The target is a bacterial phosphotyrosine protein phosphatase I domain-containing protein.

Target sequence: MTKNMNLLFICSRNKWRSPTAEETWRREAGYNARSAGTSPSAKRTVSAEDIRWADIVFVMEKKHKNILTAKFTRMLDHKAIHILDIPDEYKYMDQELVSELEDKVGRILKTQ

Starting antibody Fv, with each chain numbered sequentially: VH: QVQLVQSGAEVKKPGSSVKVSCKASGYTFTKHMISWVRQAPGQGLEWIGGIYPRLGVTNYNAKFQGRVTITVDKSTTTAYMELSSLRSEDTAVYFCARGANTRPTLAMEVWGQGTTVTVSS VL: DIQMTQSPSSLSASVGDRVTITCKASQSIDNELAWYQQKPGKAPKFLIYAASSRASGVPDRFSGSGSGTDFTLTISSLQPEDFATYFCQQDDSIELTFGQGTKLEIK

The predicted pose of the binder on its target:
């Protein structure tokens, strides 16, 4: 395949963690990246179009997966959803967060 | 010790550009954001923008978008701010500052000495 | 962007006074607020982060409080070296914004 893989990153507010993931991974050859939030008050709330677009979904916490599953059940039936277990303790582009995202997401992508 | 040392004062004509440097030392350059803040004579502080040096990610105050470019040279641990299409209201002291870039704050912990930029005809 | 409004714009006080400066955000910023001190001709000095935590080396006469939209900086017993301009700054968004400043002058 010569086509980029579409990565969707999800946190609650789309303010710190998921935008950092988007920025980190959009720079890597072979990938497109988007981010969104589960909250109605998020900077950008996840849509059905985002789910259709994604090849792989990454969520920061289990609660985000539970919300996505409740909202988009049949659209997620055959999509990989990975829980990164990254707590809501980081600001945008925190270097520890960037390193953790490179490590955790990178490990998952190697198994694809 | 952590230190930010800025380039010297500049006198510029309207319509020209200025590029101010900020040499960082005493810490791991890629671990912290560098912000640029200006202060016009007798006025308050105004955030211009910042850069995250590891990936070169920039964010700008919308007021300056299109006129400002912030860059880094990791090999010299130096940040740069270039402001174009200068006007007399751009006369100010320009500071670089290192952000904490750690939980819980993005506060600017360490500041350069400031660079005076004067724009006059 | 998030607007930060300080009160008062200026204040006169005597050594030994208790001084309170306020800062109001245009929207809730939880505790994402810093305070700076600036003396004429100098760069700002970092005082307070997370609304109430003192930066290293800051005397305990400086205290911060508040959350949401309303914040205060208090100097419990004013010293001669405390005459300066004070700025609040929110860090709840990527676009950082400062209050307009409060000038503290000797009476």
């Amino acid at each position: 395949m010569t086509k980029n893989m579409n990565l969707l990153f999800i946190c609650s507010r789309n303010k710190w963690r998921s935008p950092t993931a988007e920025e980190t991974w959009r720079r890597e050859a072979g990938y497109n990246a988007r981010s969104a939030g589960t909250s109605p008050s998020a900077k950008r709330t996840v849509s059905a179009e985002d789910i259709r677009w994604a090849d792989i979904v990454f969520v920061m916490e289990k609660k985000h997966k539970n919300i996505l599953t409740a909202k988009f059940t049949r659209m997620l039936d055959h999509k990989a959803i990975h829980i990164l277990d990254i707590p809501d303790e980081y600001k945008y582009m925190d270097q520890e967060l960037v390193s953790e995202l490179e490590d955790k997401v990178g490990r998952i992508l190697k198994t694809q | 010790q952590v230190q930010l040392v800025q380039s010297g004062a500049e006198v510029k004509k309207p319509g020209s550009s200025v590029k101010v440097s900020c040499k960082a030392s005493g810490y791991t350059f890629t671990k912290h954001m560098i912000s640029w803040v200006r202060q016009a004579p007798g006025q308050g502080l105004e955030w211009i923008g910042g850069i995250y040096p590891r990936l070169g990610v920039t964010n700008y105050n919308a007021k300056f978008q299109g006129r400002v470019t912030i860059t880094v040279d990791k090999s010299t641990t130096t940040a740069y701010m270039e402001l174009s299409s200068l006007r007399s209201e751009d006369t100010a002291v320009y500071f670089c500052a290192r952000g904490a870039n750690t939980r819980p704050t993005l506060a600017m912990e360490v500041w350069g000495q400031g660079t005076t930029v004067t724009v006059s005809s | 962007d998030i607007q930060m409004t300080q009160s008062p714009s200026s204040l006169s006080a005597s050594v030994g006074d208790r001084v309170t400066i306020t800062c109001k955000a245009s929207q809730s910023i939880d505790n994402e607020l810093a305070w700076y001190q600036q003396k004429p001709g100098k760069a700002p000095k970092f005082l307070i982060y997370a609304a109430s935590s003192r930066a290293s080396g800051v005397p305990d006469r400086f205290s911060g409080s508040g959350s949401g939209t309303d914040f205060t900086l208090t100097i419990s017993s004013l010293q001669p070296e405390d005459f300066a301009t004070y700025f609040c700054q929110q860090d709840d968004s990527i676009e950082l914004t400062f209050g307009q400043g409060t000038k503290l002058e000797i009476k």

All structures and binding outcomes here are predictions, with no experimental measurements behind them.

VH T30N+V57I leaves computed binding about the same. VH V57 in CDR-H2 rests against target E23 and M93, and VH T30 grazes target Q95, whereas neither replacement keeps a steady contact. Hydrogen bonds to target S99 and R27 also disappear, so the contacts do not explain the tie. The starting sequence remains the working design.

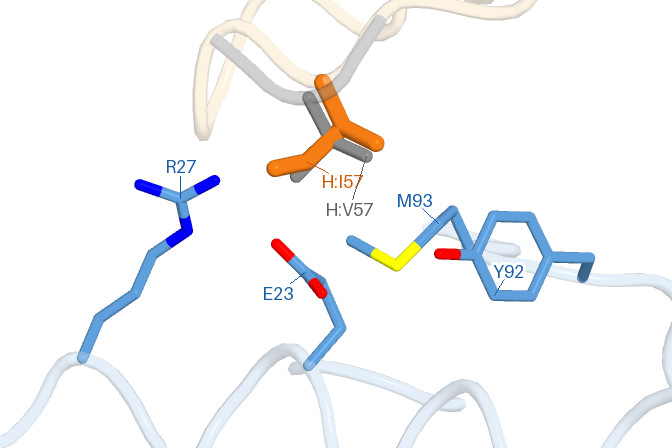
VH V57I is shown near target E23, R27, Y92 and M93, with the old side chain gray, the new one orange and target residues blue. Each close-up shows one of several predicted models, with close polar atoms joined by dashes; the text goes by what most predictions agree on, which may be fewer bonds.

VH Y52W+N59Y+N101L+L106S is predicted to weaken binding greatly. VH Y52 normally lies against target Y92 and M93, and VH L106 against target K91, but the variant cannot be placed reliably. Crowding by tryptophan or lost packing with serine could be responsible, though no mutation is isolated.

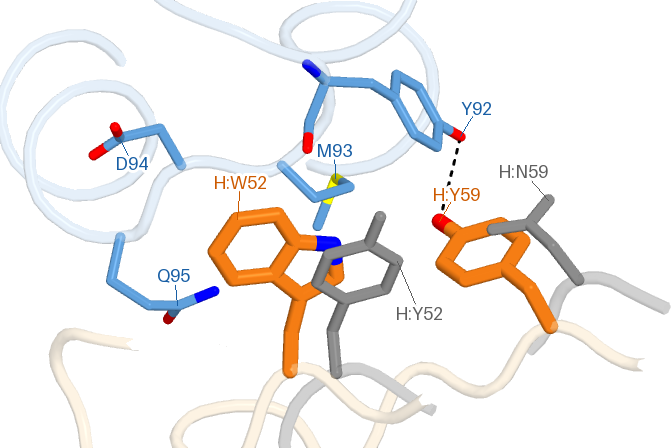
VH Y52W+N59Y is shown with target Y92, M93, D94 and Q95.

With VH R103A, computed binding goes down sharply. This CDR-H3 arginine packs against target E89 and Y90 and forms salt bridges with E89 and E96. Alanine offers neither reach nor charge, and no dependable complex emerges, suggesting that the arginine anchors the Fv on this acidic patch.

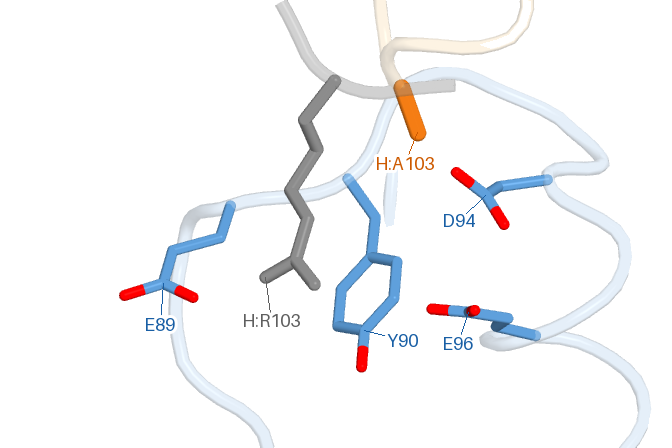
VH R103A is overlaid on the earlier pose beside target E89, Y90, D94 and E96.

VH G56D + VL D92V is expected to reduce affinity severely. VL D92 in CDR-L3 holds target K15 through a salt bridge and a backbone hydrogen bond, while VH G56 only brushes target R27. The variant's placement is uncertain. Losing the charge pair is a plausible cause, but replacing the glycine may also matter.

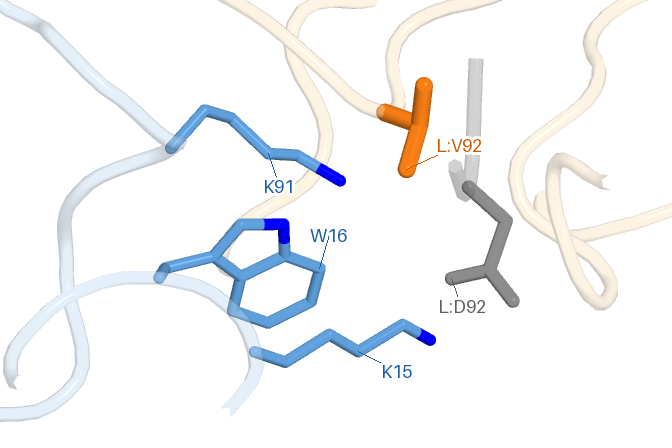
VL D92V appears with target K15, W16 and K91.

VH N59Y+T102N makes the modelled interaction much weaker. VH N59 hardly meets target Y92 and VH T102 has no steady partner, so the old contacts do not explain why the variant lacks a reliable pose.

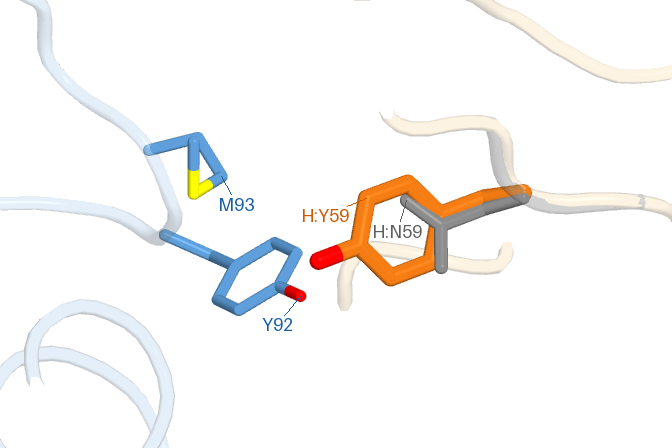
VH N59Y is superimposed on the earlier pose near target Y92 and M93.

VH R54H has little effect on predicted binding. Arginine contacts target Q95, hydrogen-bonds to S99 and forms a salt bridge with E102; histidine packs against Q95 and V98 instead. The new packing may offset the lost polar contacts. The mutation is not adopted here.

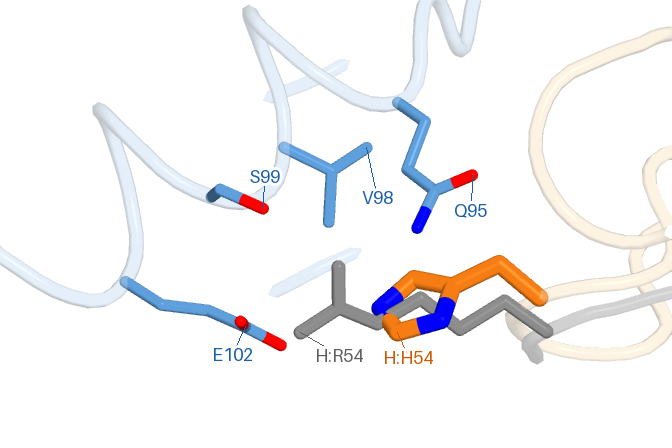
VH R54H is drawn with target Q95, V98, S99 and E102.

VH Y52R+R54K+N59D+N101E is predicted to weaken binding drastically. It puts a charge where VH Y52 meets target Y92 and M93, and adds acids near target Y92 and D94. No trustworthy pose results. Lost aromatic packing and repulsion from D94 are both possible explanations.

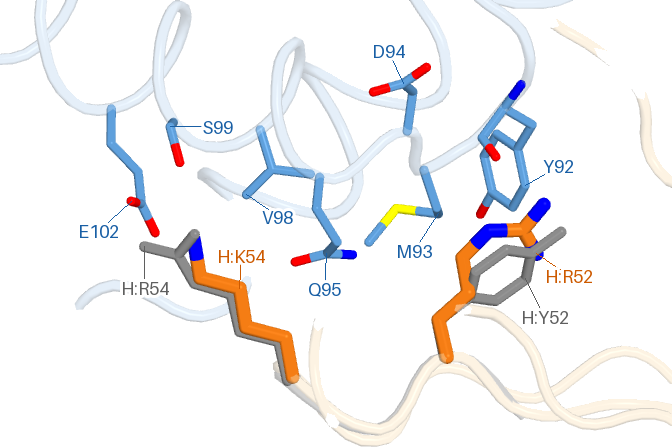
VH Y52R+R54K is overlaid on the earlier pose with target Y92, M93, D94, Q95, V98, S99 and E102.

With VL D92M, computed binding falls steeply. Methionine cannot reproduce the salt bridge to target K15, and the Fv no longer docks convincingly. This single mutation points to the aspartate's importance, and suggests that its loss could account for the earlier VL D92V result.

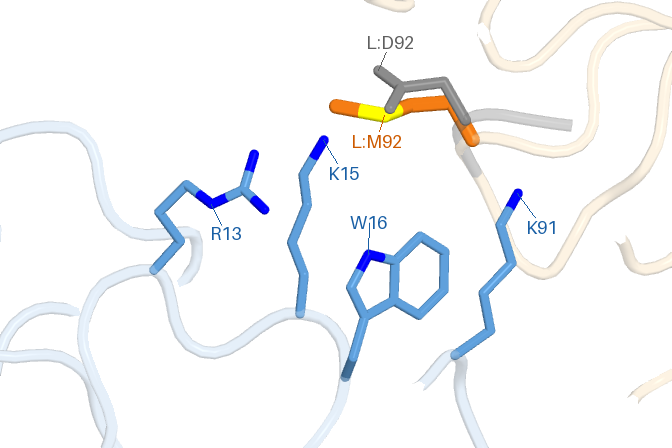
VL D92M is shown among target R13, K15, W16 and K91.

VH Y52F + VL E32D is expected to enhance affinity and becomes the working design. Phenylalanine keeps the packing against target Y92 and M93, while the shorter CDR-L1 acid keeps the salt bridge to target K91. Dropping a hydroxyl may suit the nonpolar patch, or aspartate may hold the lysine with less flexibility; the unchanged partners cannot settle which.

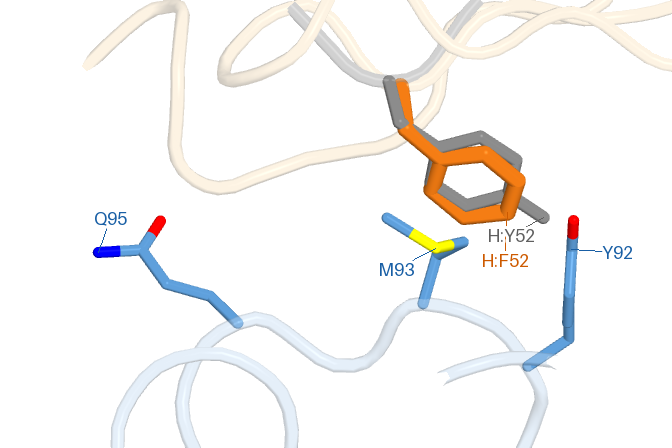
VH Y52F appears beside target Y92, M93 and Q95.

The modelled interaction gets far weaker with VH R54K+R103G + VL I29V+D92Y. The salt bridges from VH R103 to target E96 and from VL D92 to target K15 can no longer form, and the pose is unresolved. Both positions are sensitive to single mutations, making them likelier causes than the two conservative changes.

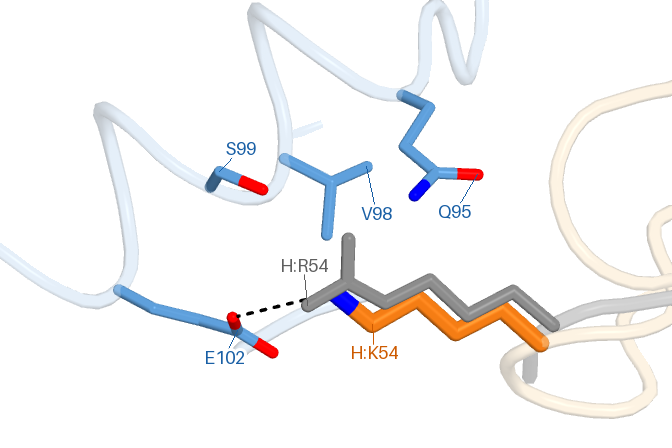
VH R54K is shown with target Q95, V98, S99 and E102.

VH F52L+L106D + VL D91W+S93Y is expected to reduce affinity greatly. It removes the ring facing target Y92 and M93 and alters two partners of target K91: VH L106, which packs against it, and VL D91, which supplies a salt bridge and a backbone hydrogen bond. Without a credible pose, it is only an inference that the new VH aspartate cannot compensate.

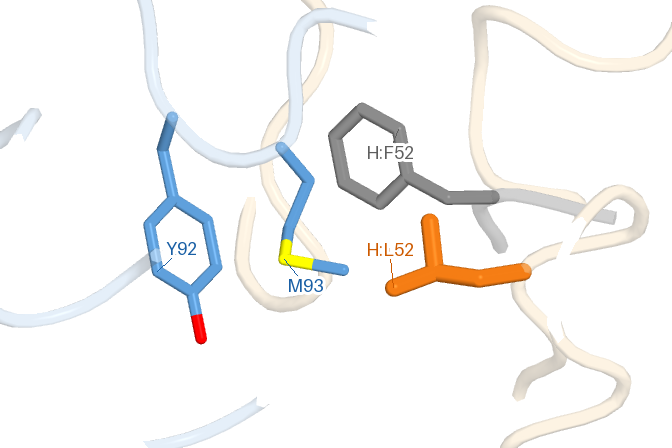
VH F52L is drawn next to target Y92 and M93.

VH F52R+N59L sends computed binding down sharply. Arginine again replaces the ring against target Y92 and M93, and again no reliable complex is found. A charge probably suits this patch poorly, although both arginine variants also change VH N59.

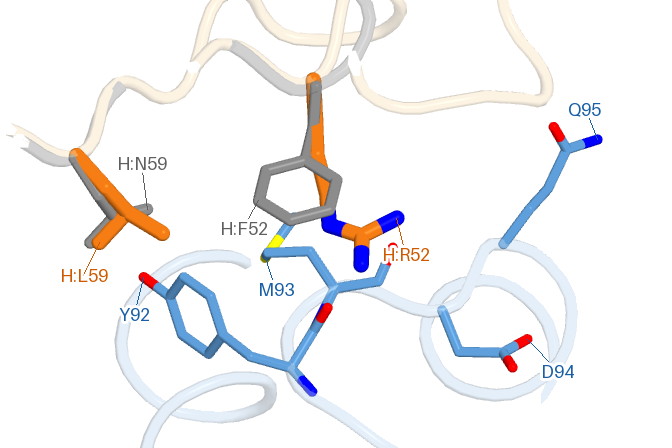
VH F52R+N59L is laid onto the earlier pose with target Y92, M93, D94 and Q95.

VH P104G is predicted to strengthen binding and is carried forward. Proline only skims target K91, and glycine only skims E89 and K91, so direct contact explains little. A freer CDR-H3 backbone may help the neighbouring residues settle against the target.

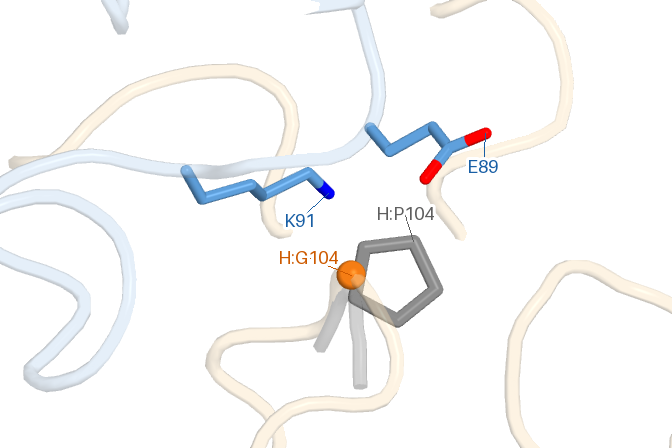
VH P104G is shown near target E89 and K91.

VL D30E+S53N leaves expected affinity essentially unchanged, and the working design stays as it is. Either acid at VL position 30 forms a salt bridge with target R13, suggesting that length matters little there. VL position 53 in CDR-L2 makes no lasting contact with either side chain.

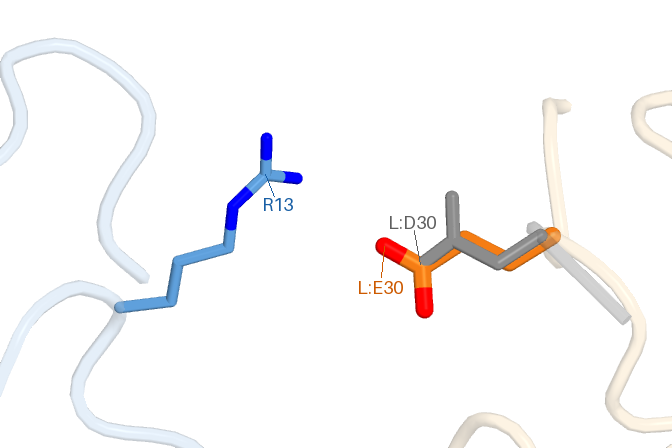
VL D30E appears with target R13.

With VH L106F, the modelled interaction holds about level. Leucine lies against target W16 and K91, and phenylalanine also reaches target Y92. However, VL I94 loses its own contact with that tyrosine, so the gain and loss may cancel. The working design keeps leucine at this step.

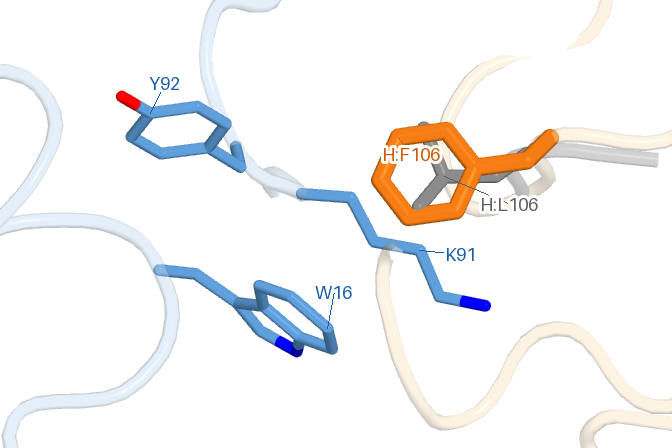
VH L106F is drawn among target W16, K91 and Y92.

Computed binding goes up with VH R54H+G56A+L106F + VL D30E, which becomes the working design. VH H54 packs against target Q95 and hydrogen-bonds to E102, replacing arginine's bonds to S99 and E102. VH F106 again takes over target Y92 from VL I94, and VL E30 keeps the bridge to target R13.

VH A56 has no steady partner, but its neighbour VH L55 gains contact with target T24, perhaps through a shift in CDR-H2. The other three mutations appear in earlier neutral variants, yet alanine is never tested alone, so the gain belongs to the combination.

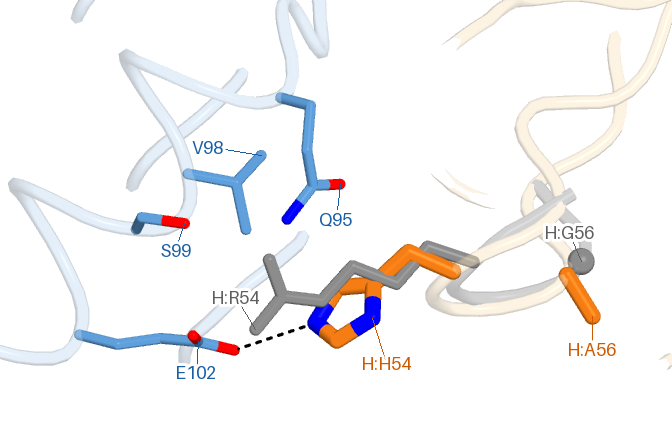
VH R54H+G56A is shown with target Q95, V98, S99 and E102.

VH F52N+T105V+F106M + VL D92T is predicted to weaken binding. VH N52 hydrogen-bonds to target Q95 and the M93 backbone but gives up Y92, and VH M106 retains only target K91. VL T92 loses the bonds to target K15, and the salt bridges of VL E30 and D91 also vanish. Extra packing by VH L55 and N59 apparently cannot repay these losses.

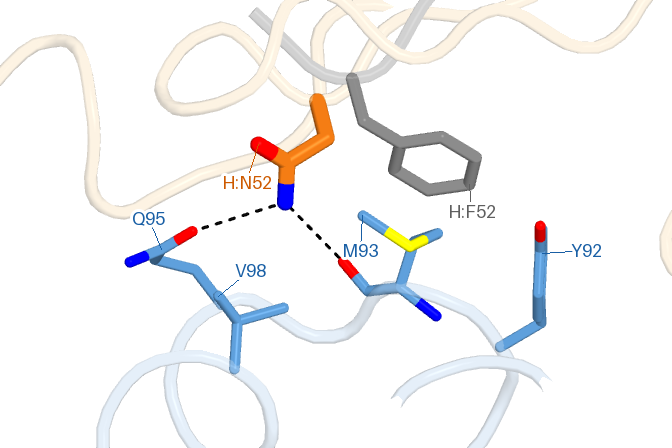
VH F52N appears with target Y92, M93, Q95 and V98.

VH T30Y+H54Q+G104E + VL D32Y is expected to reduce affinity. Target K91 loses its salt bridge with VL D32 and the backbone hydrogen bond that VH G104 makes in the working design. VH Q54 trades the bond to target E102 for packing against V98, and VH R103 loses its bridge to target E89. These polar losses probably outweigh new packing by VH K31 and L55.

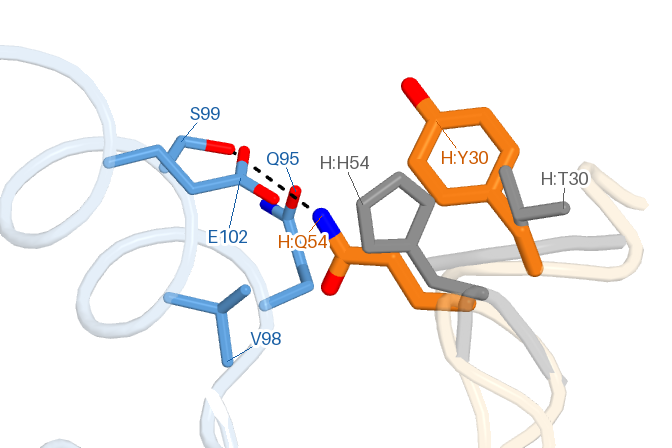
VH H54Q+T30Y is drawn with target Q95, V98, S99 and E102.

The best design carries VH Y52F+R54H+G56A+P104G+L106F + VL D30E+E32D. Its interface is modelled with confidence, and it is predicted to bind far more strongly than the starting Fv.

Final sequence: VH: QVQLVQSGAEVKKPGSSVKVSCKASGYTFTKHMISWVRQAPGQGLEWIGGIFPHLAVTNYNAKFQGRVTITVDKSTTTAYMELSSLRSEDTAVYFCARGANTRGTFAMEVWGQGTTVTVSS VL: DIQMTQSPSSLSASVGDRVTITCKASQSIENDLAWYQQKPGKAPKFLIYAASSRASGVPDRFSGSGSGTDFTLTISSLQPEDFATYFCQQDDSIELTFGQGTKLEIK

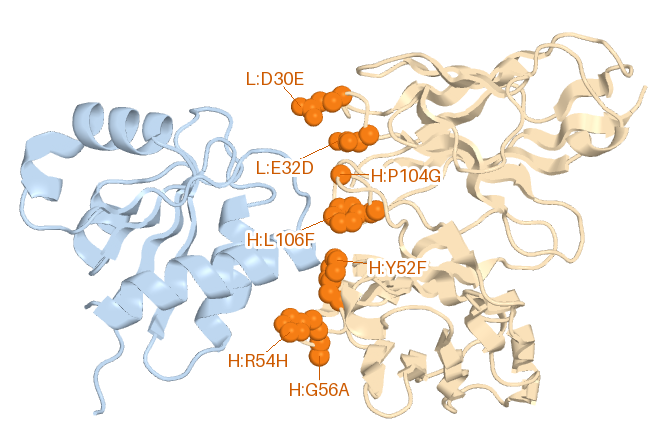
The whole final complex shows the target in pale blue and the Fv in pale orange, with side chains that differ from the start as orange spheres.

The predictions favor a binder that matches this target's charges. The clearest requirements are arginine at VH 103, facing target E89 and E96, and aspartate at VL 92, facing target K15. Acids at VL 32 and 91 pair with target K91, and either acid at VL 30 serves target R13.

For packing, they favor phenylalanine or tyrosine at VH 52 against target Y92 and M93, and leucine or phenylalanine at VH 106 against target W16 and K91. VH L55 and V57 cover the target helix around E23 to R27. Glycine is preferred to proline at VH 104, and VH 54 accepts histidine as well as arginine.

Avoid removing the charge at VH 103 or VL 92. Variants with a nonaromatic residue at VH 52, a polar one at VH 106, an aromatic at VL 32 or 91, or any replacement of VH N59 also have weaker predicted binding, though these changes are seen only alongside other mutations.